Engineer: The target is a helix-turn-helix domain-containing protein from Ruminococcus.

Target sequence: MIGDKIKERREELGLTQGDLEKLTGIGNRMISNFETNKSKPNDETIMILTKALQCDANYLFGYKPGQTLKAVSQSTKAFSSNKIRVLENIQSVLNTLSDDELLNLYDYVSFLAWKRENGSKKPK

Starting minibinder: SKEELRRLIEALAGMINRLIRDIRNLIRALRRAKGRGDERRADRARRRIRFFLGILIFALMEYSEAIEEFEQ

Here is the predicted structure of the unmutated complex.
């Protein structure tokens, strides 16, 4: 059940199991076991997977978003759900960009990352 | 705790560096696929670039918040 949703979402995003391993630190063999329902991810692993797959835990359990989270055990925190929404908004904008715009954005973001090496905080 | 926050900052920095490298490689793959007219590989590279770039932007936001909190 949950493994079908993990695989479906991963493929929807164009990710390999190797990509998911890089994102999560979860071994490729364990990811395969989850996707084929040979084992179940625990709560911590579910949180890691939901972040990497840009979805909430309800999607992975097959529940409608927001419908049963209060009625079932807490698999994600409200804070985690808010961060997933922020990431989804970022992805929505990225999906509208041309190849040239994507590459320019990557260059700018890479510059910002370089800048953090020269100091993480400045006055003002 | 400060120790936990320091570990988070270090983990984020490592992830950011890996993402920058991986996206650079995907951009090369995209350019190569476009040069060959391989639209299937180009589309896959675009999807991966969009996905990982979104993660990179988010990781930089998280890094900035963690640094600010650590220096409180």
């Amino acid at each position: 059940m949950i493994g079908d949703k993990i695989k479906e979402r991963r493929e929807e995003l164009g990710l390999t199991q190797g990509d998911l391993e890089k994102l999560t630190g979860i071994g490729n063999r364990m990811i395969s076991n989850f996707e084929t329902n040979k084992s179940k991810p625990n709560d911590e692993t579910i949180m890691i997977l939901t972040k990497a797959l840009q979805c909430d835990a309800n999607y992975l359990f097959g529940y409608k978003p927001g419908q049963t989270l209060k009625a079932v055990s807490q698999s994600t925190k409200a804070f985690s759900s808010n961060k997933i929404r922020v990431l989804e908004n970022i992805q929505s904008v990225l999906n509208t960009l041309s190849d040239d715009e994507l590459l320019n954005l990557y260059d700018y973001v890479s510059f910002l990352a370089w800048k953090r090496e020269n100091g993480s905080k400045k006055p003002k | 705790s400060k120790e936990e926050l320091r570990r988070l900052i270090e983990a984020l920095a490592g992830m950011i560096n890996r993402l920058i490298r991986d996206i650079r490689n995907l951009i090369r793959a995209l350019r190569r696929a476009k040069g060959r007219g391989d639209e299937r590989r180009a589309d896959r590279a675009r999807r991966r670039i969009r996905f990982f770039l979104g993660i990179l932007i988010f990781a930089l936001m998280e890094y900035s918040e963690a640094i600010e909190e650590f220096e409180q």

Analyst: All structures here are computed, so every effect on binding is a prediction, not a measurement.

Engineer: What happens with binder edits I to Q at position 16, R to Y at 46 and G to T at 54?

Analyst: A large predicted loss, with no reliable placement of the binder. Its R46 had a salt bridge to target D99, and its G54 lay near target L87, I90, Q91 and L94, where threonine may not fit. Either edit could contribute. The start remains the working design.

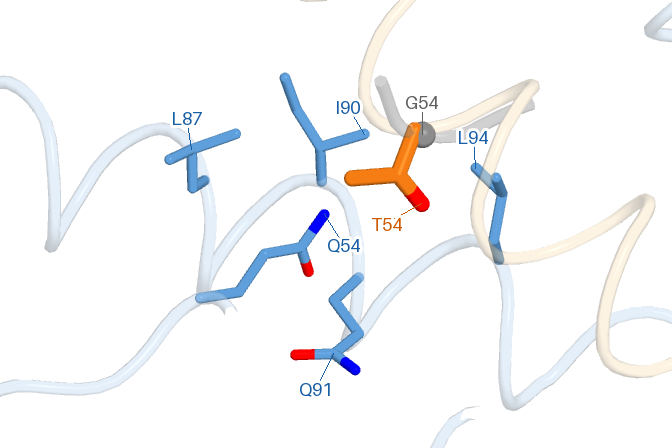
G to T at position 54, with the old residue gray, the new orange, and target residues including L87, I90 and L94 blue. Throughout, dashed lines are the polar contacts of just the one model drawn; the text follows the consensus of the predictions, so the two can differ.

Engineer: And L to M at position 30, R to F at 47 and I to M at 55?

Analyst: Predicted affinity is about the same. The new side chains settle against target D99, L13 and L87, respectively, but this closer packing brings no evident benefit, and none is kept.

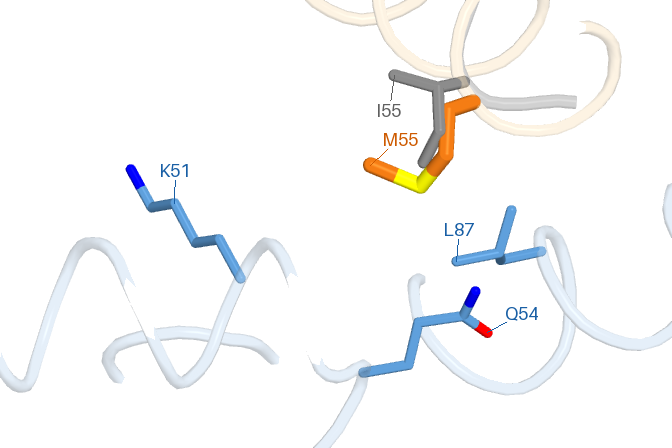
I to M at position 55, near target K51, Q54 and L87.

Engineer: What about I to S at position 27, K to V at 34 and Y to F at 63?

Analyst: Predicted affinity is far lower, and no convincing complex emerges. Binder I27 had rested on target L103 and Y106, a hydrophobic surface probably ill suited to serine. Valine also cannot replace binder K34's salt bridge to target D99.

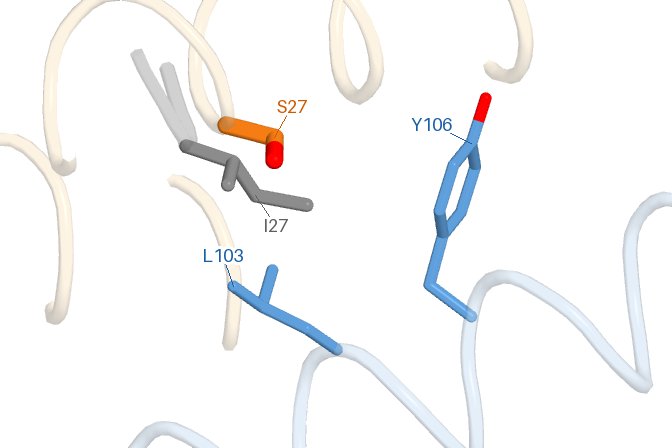
I to S at position 27, near target L103 and Y106.

Engineer: R to F at position 50, I to R at 55 and E to Q at 65?

Analyst: These bring a large predicted loss and leave the binding arrangement uncertain. Phenylalanine cannot reproduce arginine's hydrogen bonds to the target backbone at L94 and L97, glutamine forfeits a salt bridge to target K83, and binder R55 may put charge near target L87. Their effects cannot be separated.

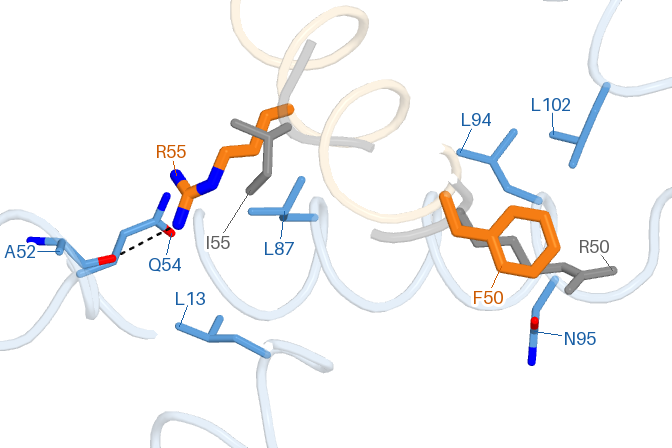
R to F at position 50 and I to R at 55, near target L87, L94, N95 and L102.

Engineer: How about I to V at position 20 and R to N at 47?

Analyst: A predicted gain, making this the working design. Binder V20 keeps a backbone hydrogen bond with target Y106 and now packs against target S110. Binder N47 has no steady partner, and binder R50 loses its bonds to target L94 and L97, so the contacts do not readily explain the gain.

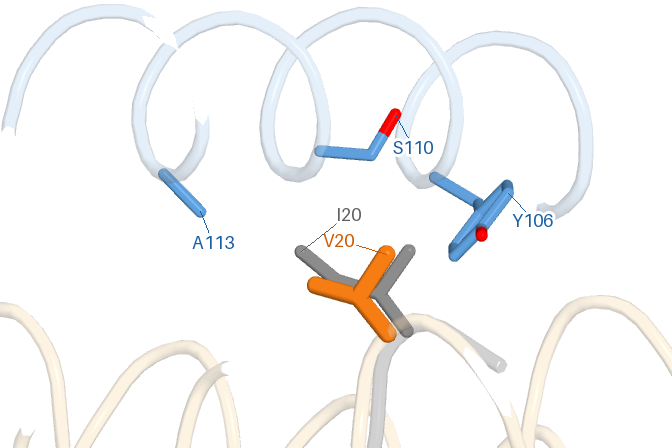
I to V at position 20, near target Y106, S110 and A113.

Engineer: L to F at position 30, F to I at 51 and A to T at 59?

Analyst: Predicted affinity is far higher, and all three enter the working design. Binder F30 lies against target D99 and L103, which leucine only grazed. The smaller binder I51 keeps target L13 and L15 while releasing L23 and Q54. Binder T59 offers a hydroxyl that alanine lacks and hydrogen-bonds to target K51. Binder N47 also gains a bond to target L13's backbone. Better fit and polar pairing may both help, but no edit is isolated.

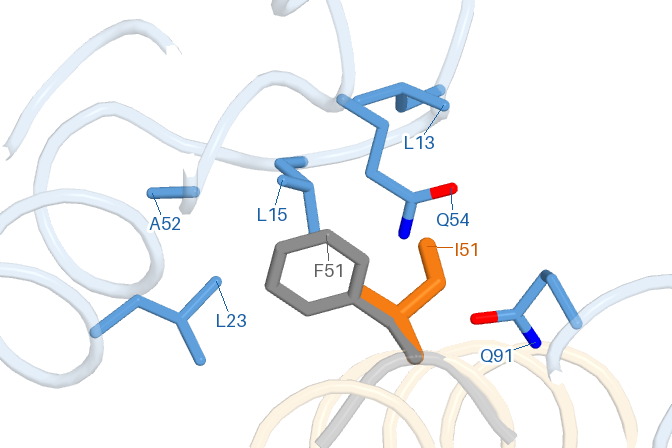
F to I at position 51, near target L13, L15, L23 and Q54.

Engineer: What do T to A at position 59 and Y to H at 63 do?

Analyst: They lower predicted affinity. Binder H63 gains a hydrogen bond to target R116, but alanine drops the one to target K51, and binder N47 loses its bond too. The new contact apparently fails to compensate.

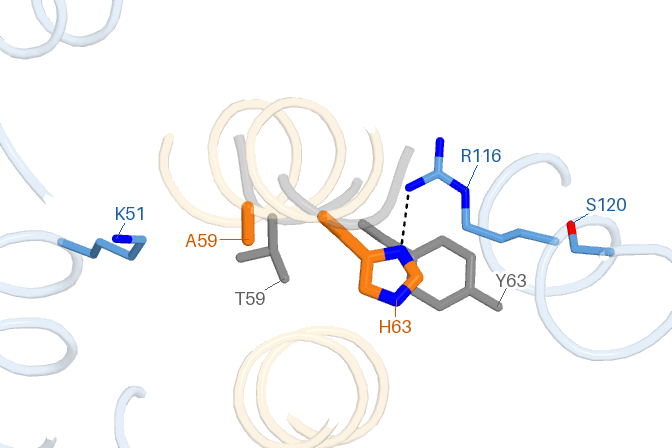
T to A at position 59 and Y to H at 63, near target K51 and R116.

Engineer: G to E at position 14, F to M at 58 and F to Y at 70?

Analyst: Predicted affinity holds level. Binder positions 14 and 70 have no lasting target contact before or after. Methionine still covers target K83, V86 and L87, though not K51 or I90, suggesting that an aromatic ring is optional there.

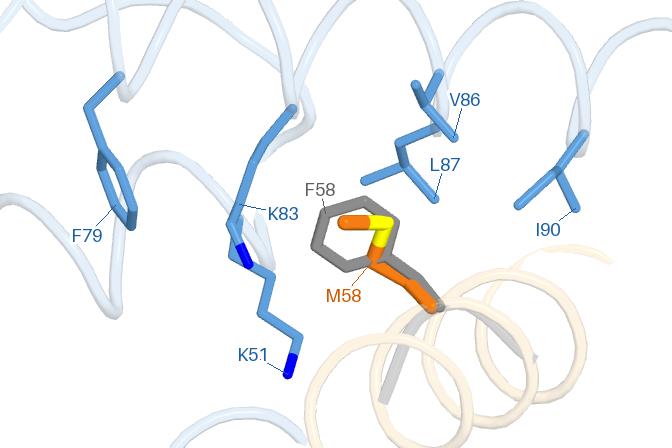
F to M at position 58, near target K83, V86, L87 and I90.

Engineer: And N to R at position 17, I to V at 55 and Y to D at 63?

Analyst: There is no appreciable predicted change. Binder R17 and D63 form salt bridges with target E117 and R116, while the shorter valine keeps target L23 but loses K51 and L87. The effects may cancel, or each may be small.

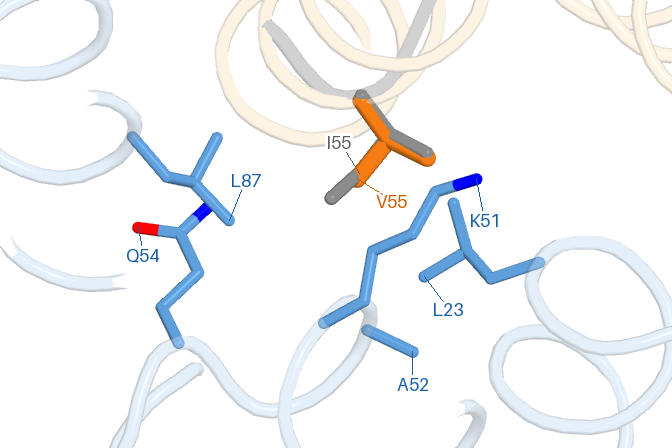
I to V at position 55, near target L23, K51 and L87.

Engineer: I to T at position 23, I to V at 55 and Y to D at 63?

Analyst: Predicted affinity stays similar. Threonine touches target Y106 as isoleucine did, perhaps helped by their similar branching. Binder V55 again keeps only target L23, and binder D63 pairs with target R116, which loses its hydrogen bond to binder S64.

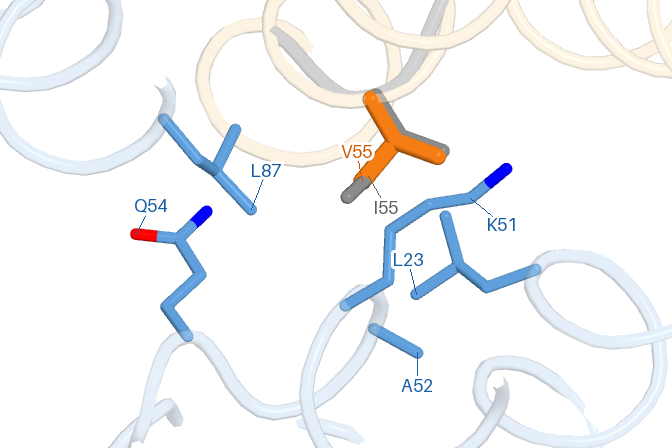
I to V at position 55, beside target L23, A52 and L87.

Engineer: What if N to R at position 17 joins I to T at 23 and I to V at 55?

Analyst: Neither a predicted gain nor a loss. The salt bridge to target E117 returns, with threonine on target Y106 and valine on target L23. Salt bridges often add little when water competes for the charges, which may apply here.

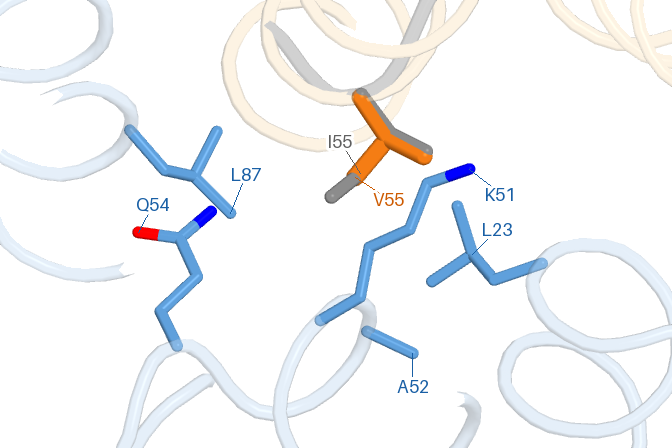
I to V at position 55, with target L23, K51, Q54 and L87.

Engineer: K to R at position 2 with I to T at 23?

Analyst: Predicted affinity is essentially unchanged, so the working design stands. Neither side chain at binder position 2 engages the target, and threonine again preserves the contact with target Y106.

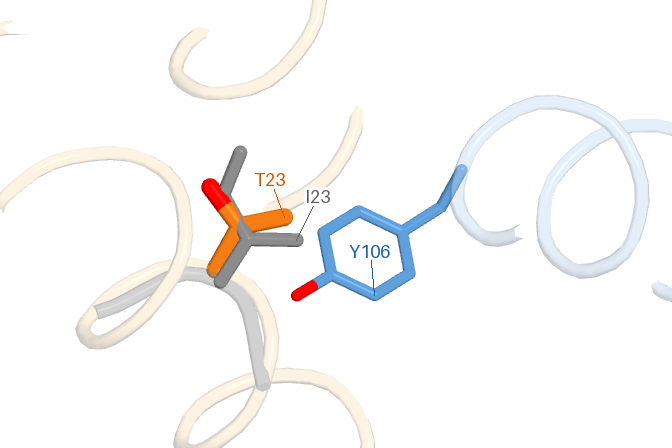
I to T at position 23, beside target Y106.

Engineer: How do N to R at position 47 and T to A at 59 fare?

Analyst: The predicted loss is large. These reversions remove hydrogen bonds to target L13's backbone and to target K51. Both designs restoring binder A59 lose these bonds and fare worse, suggesting the pair matters without showing which matters more.

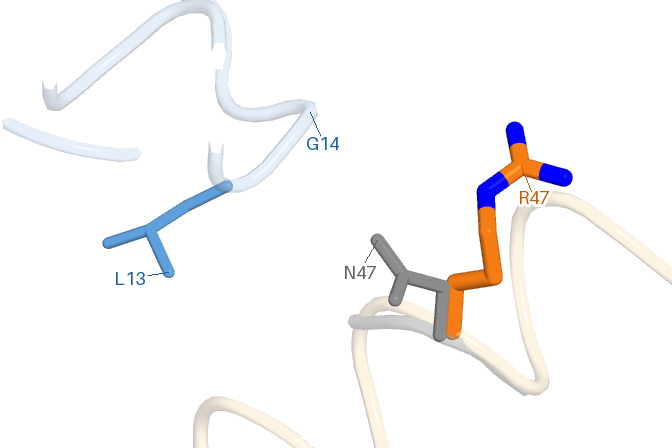
N to R at position 47, near target L13 and G14.

Engineer: F to P at position 30, N to V at 47 and E to N at 62?

Analyst: Predicted affinity falls sharply, and the binder shifts. Proline loses the packing against target D99 and L103 and may distort the binder's first helix. Valine gives up the hydrogen bond to target L13. Binder position 62 trades a salt bridge with target K51 for contacts with target F79 and K83.

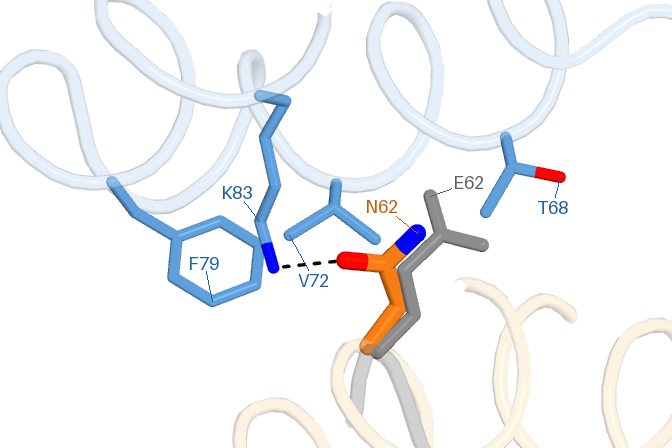
E to N at position 62, near target F79 and K83, with the old binder laid onto the new pose.

Engineer: And M to L at position 15 with F to M at 52?

Analyst: That is a predicted loss, again with a shifted binder. Its M15 only brushed the target, but its F52 lay across target D19, K22 and L23, and neither replacement holds a contact. Binder R48's salt bridge to target D19 also goes. The broad ring may help seat this region.

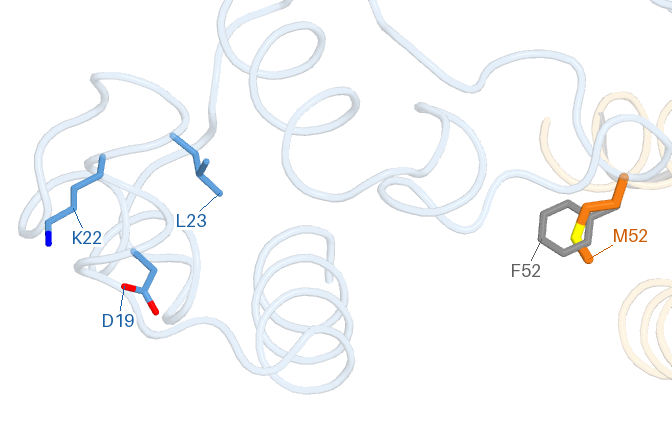
F to M at position 52, near target D19, K22 and L23.

Engineer: I to L at position 9, F to A at 30 and R to K at 50?

Analyst: Predicted affinity is lower. Binder position 9 makes no steady contact, and lysine preserves arginine's contacts with target Q91, N95 and L102. Alanine no longer reaches target D99 and L103, the likeliest cause, though it is not isolated.

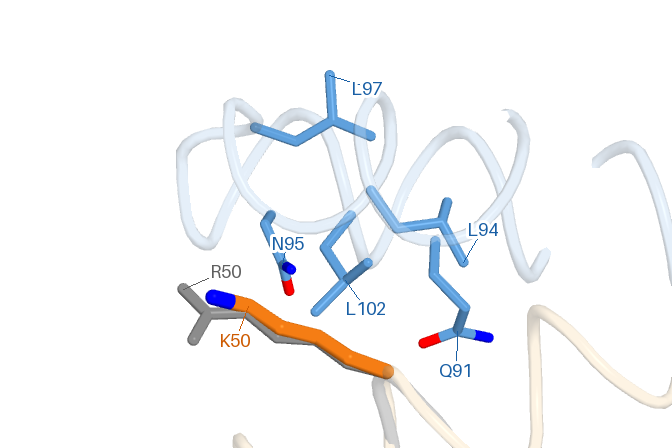
R to K at position 50, near target Q91, N95 and L102.

Engineer: What about I to V at position 55 with F to M at 58?

Analyst: Predicted affinity barely moves. Valine retains target L23, while methionine covers target K51, K83, V86 and L87. Both sites seem to tolerate these smaller hydrophobic side chains together.

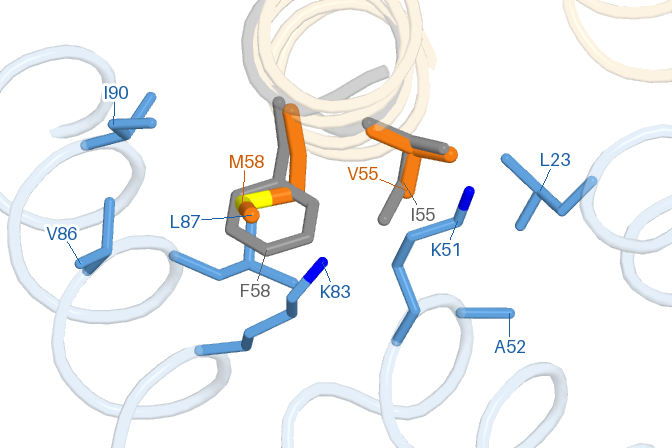
I to V at position 55 and F to M at 58, near target L23, K51, V86 and L87.

Engineer: I to G at position 27 and F to Y at 58?

Analyst: A large predicted loss. Tyrosine keeps all of phenylalanine's partners, whereas glycine abandons target L103 and Y106 and may loosen the helix. Together with the earlier serine design, this suggests binder position 27 needs hydrophobic bulk, although both designs carry other edits.

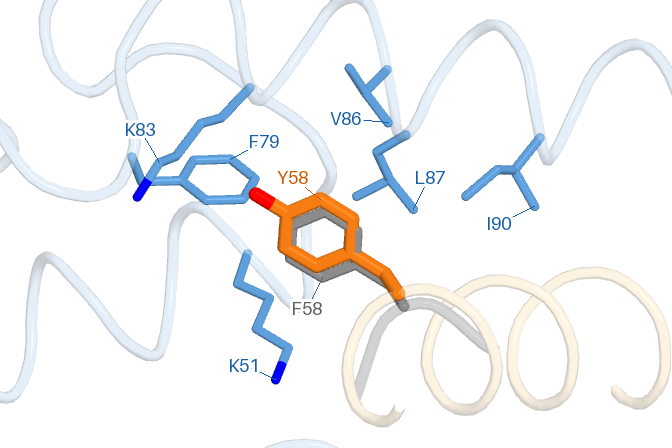
F to Y at position 58, near target K51, K83, V86, L87 and I90.

Engineer: Which design is best overall?

Analyst: The working design carrying V20, F30, N47, I51 and T59. Its modelled interface is confident, and its predicted affinity is far higher than the start's.

Its sequence: SKEELRRLIEALAGMINRLVRDIRNLIRAFRRAKGRGDERRADRARNRIRIFLGILIFTLMEYSEAIEEFEQ

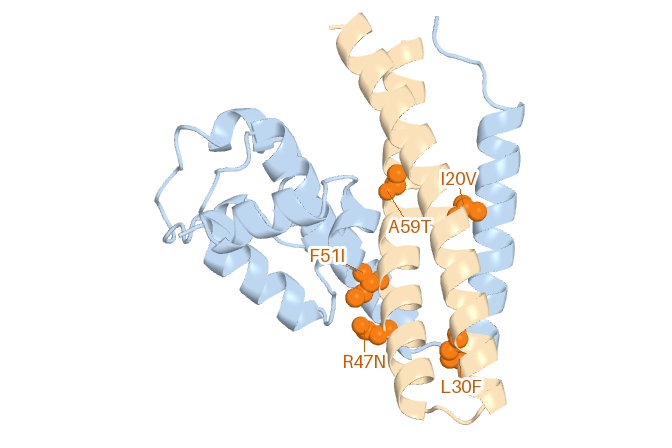
The final complex, with the target pale blue, the binder pale orange and side chains that differ from the start as orange spheres.

Engineer: What does this target want from a binder?

Analyst: The predictions favor hydrophobic packing from both helices. On the first, binder I27 and F30 cover the target patch around L103 and Y106. On the second, binder I51 and an aromatic F52 meet target L13, L15 and L23, while the unedited binder L53, L56 and I57 gather around target V109.

They also favor small hydrogen-bonding side chains, binder N47 and T59, facing target L13's backbone and target K51. The best model keeps positive binder residues at 34 and 46 near target D99, at 48 near target D19, and at 50 along target N95 and L102.

Binder position 23 appears to tolerate threonine, 55 valine and 58 methionine, while designs adding salt bridges to target R116 or E117 show no predicted gain. With the caution that edits come in groups, the predictions argue against stripping bulk from binder positions 27, 30 or 52, enlarging G54, placing proline in a helix, or giving up the hydrogen bonds at 47 and 59.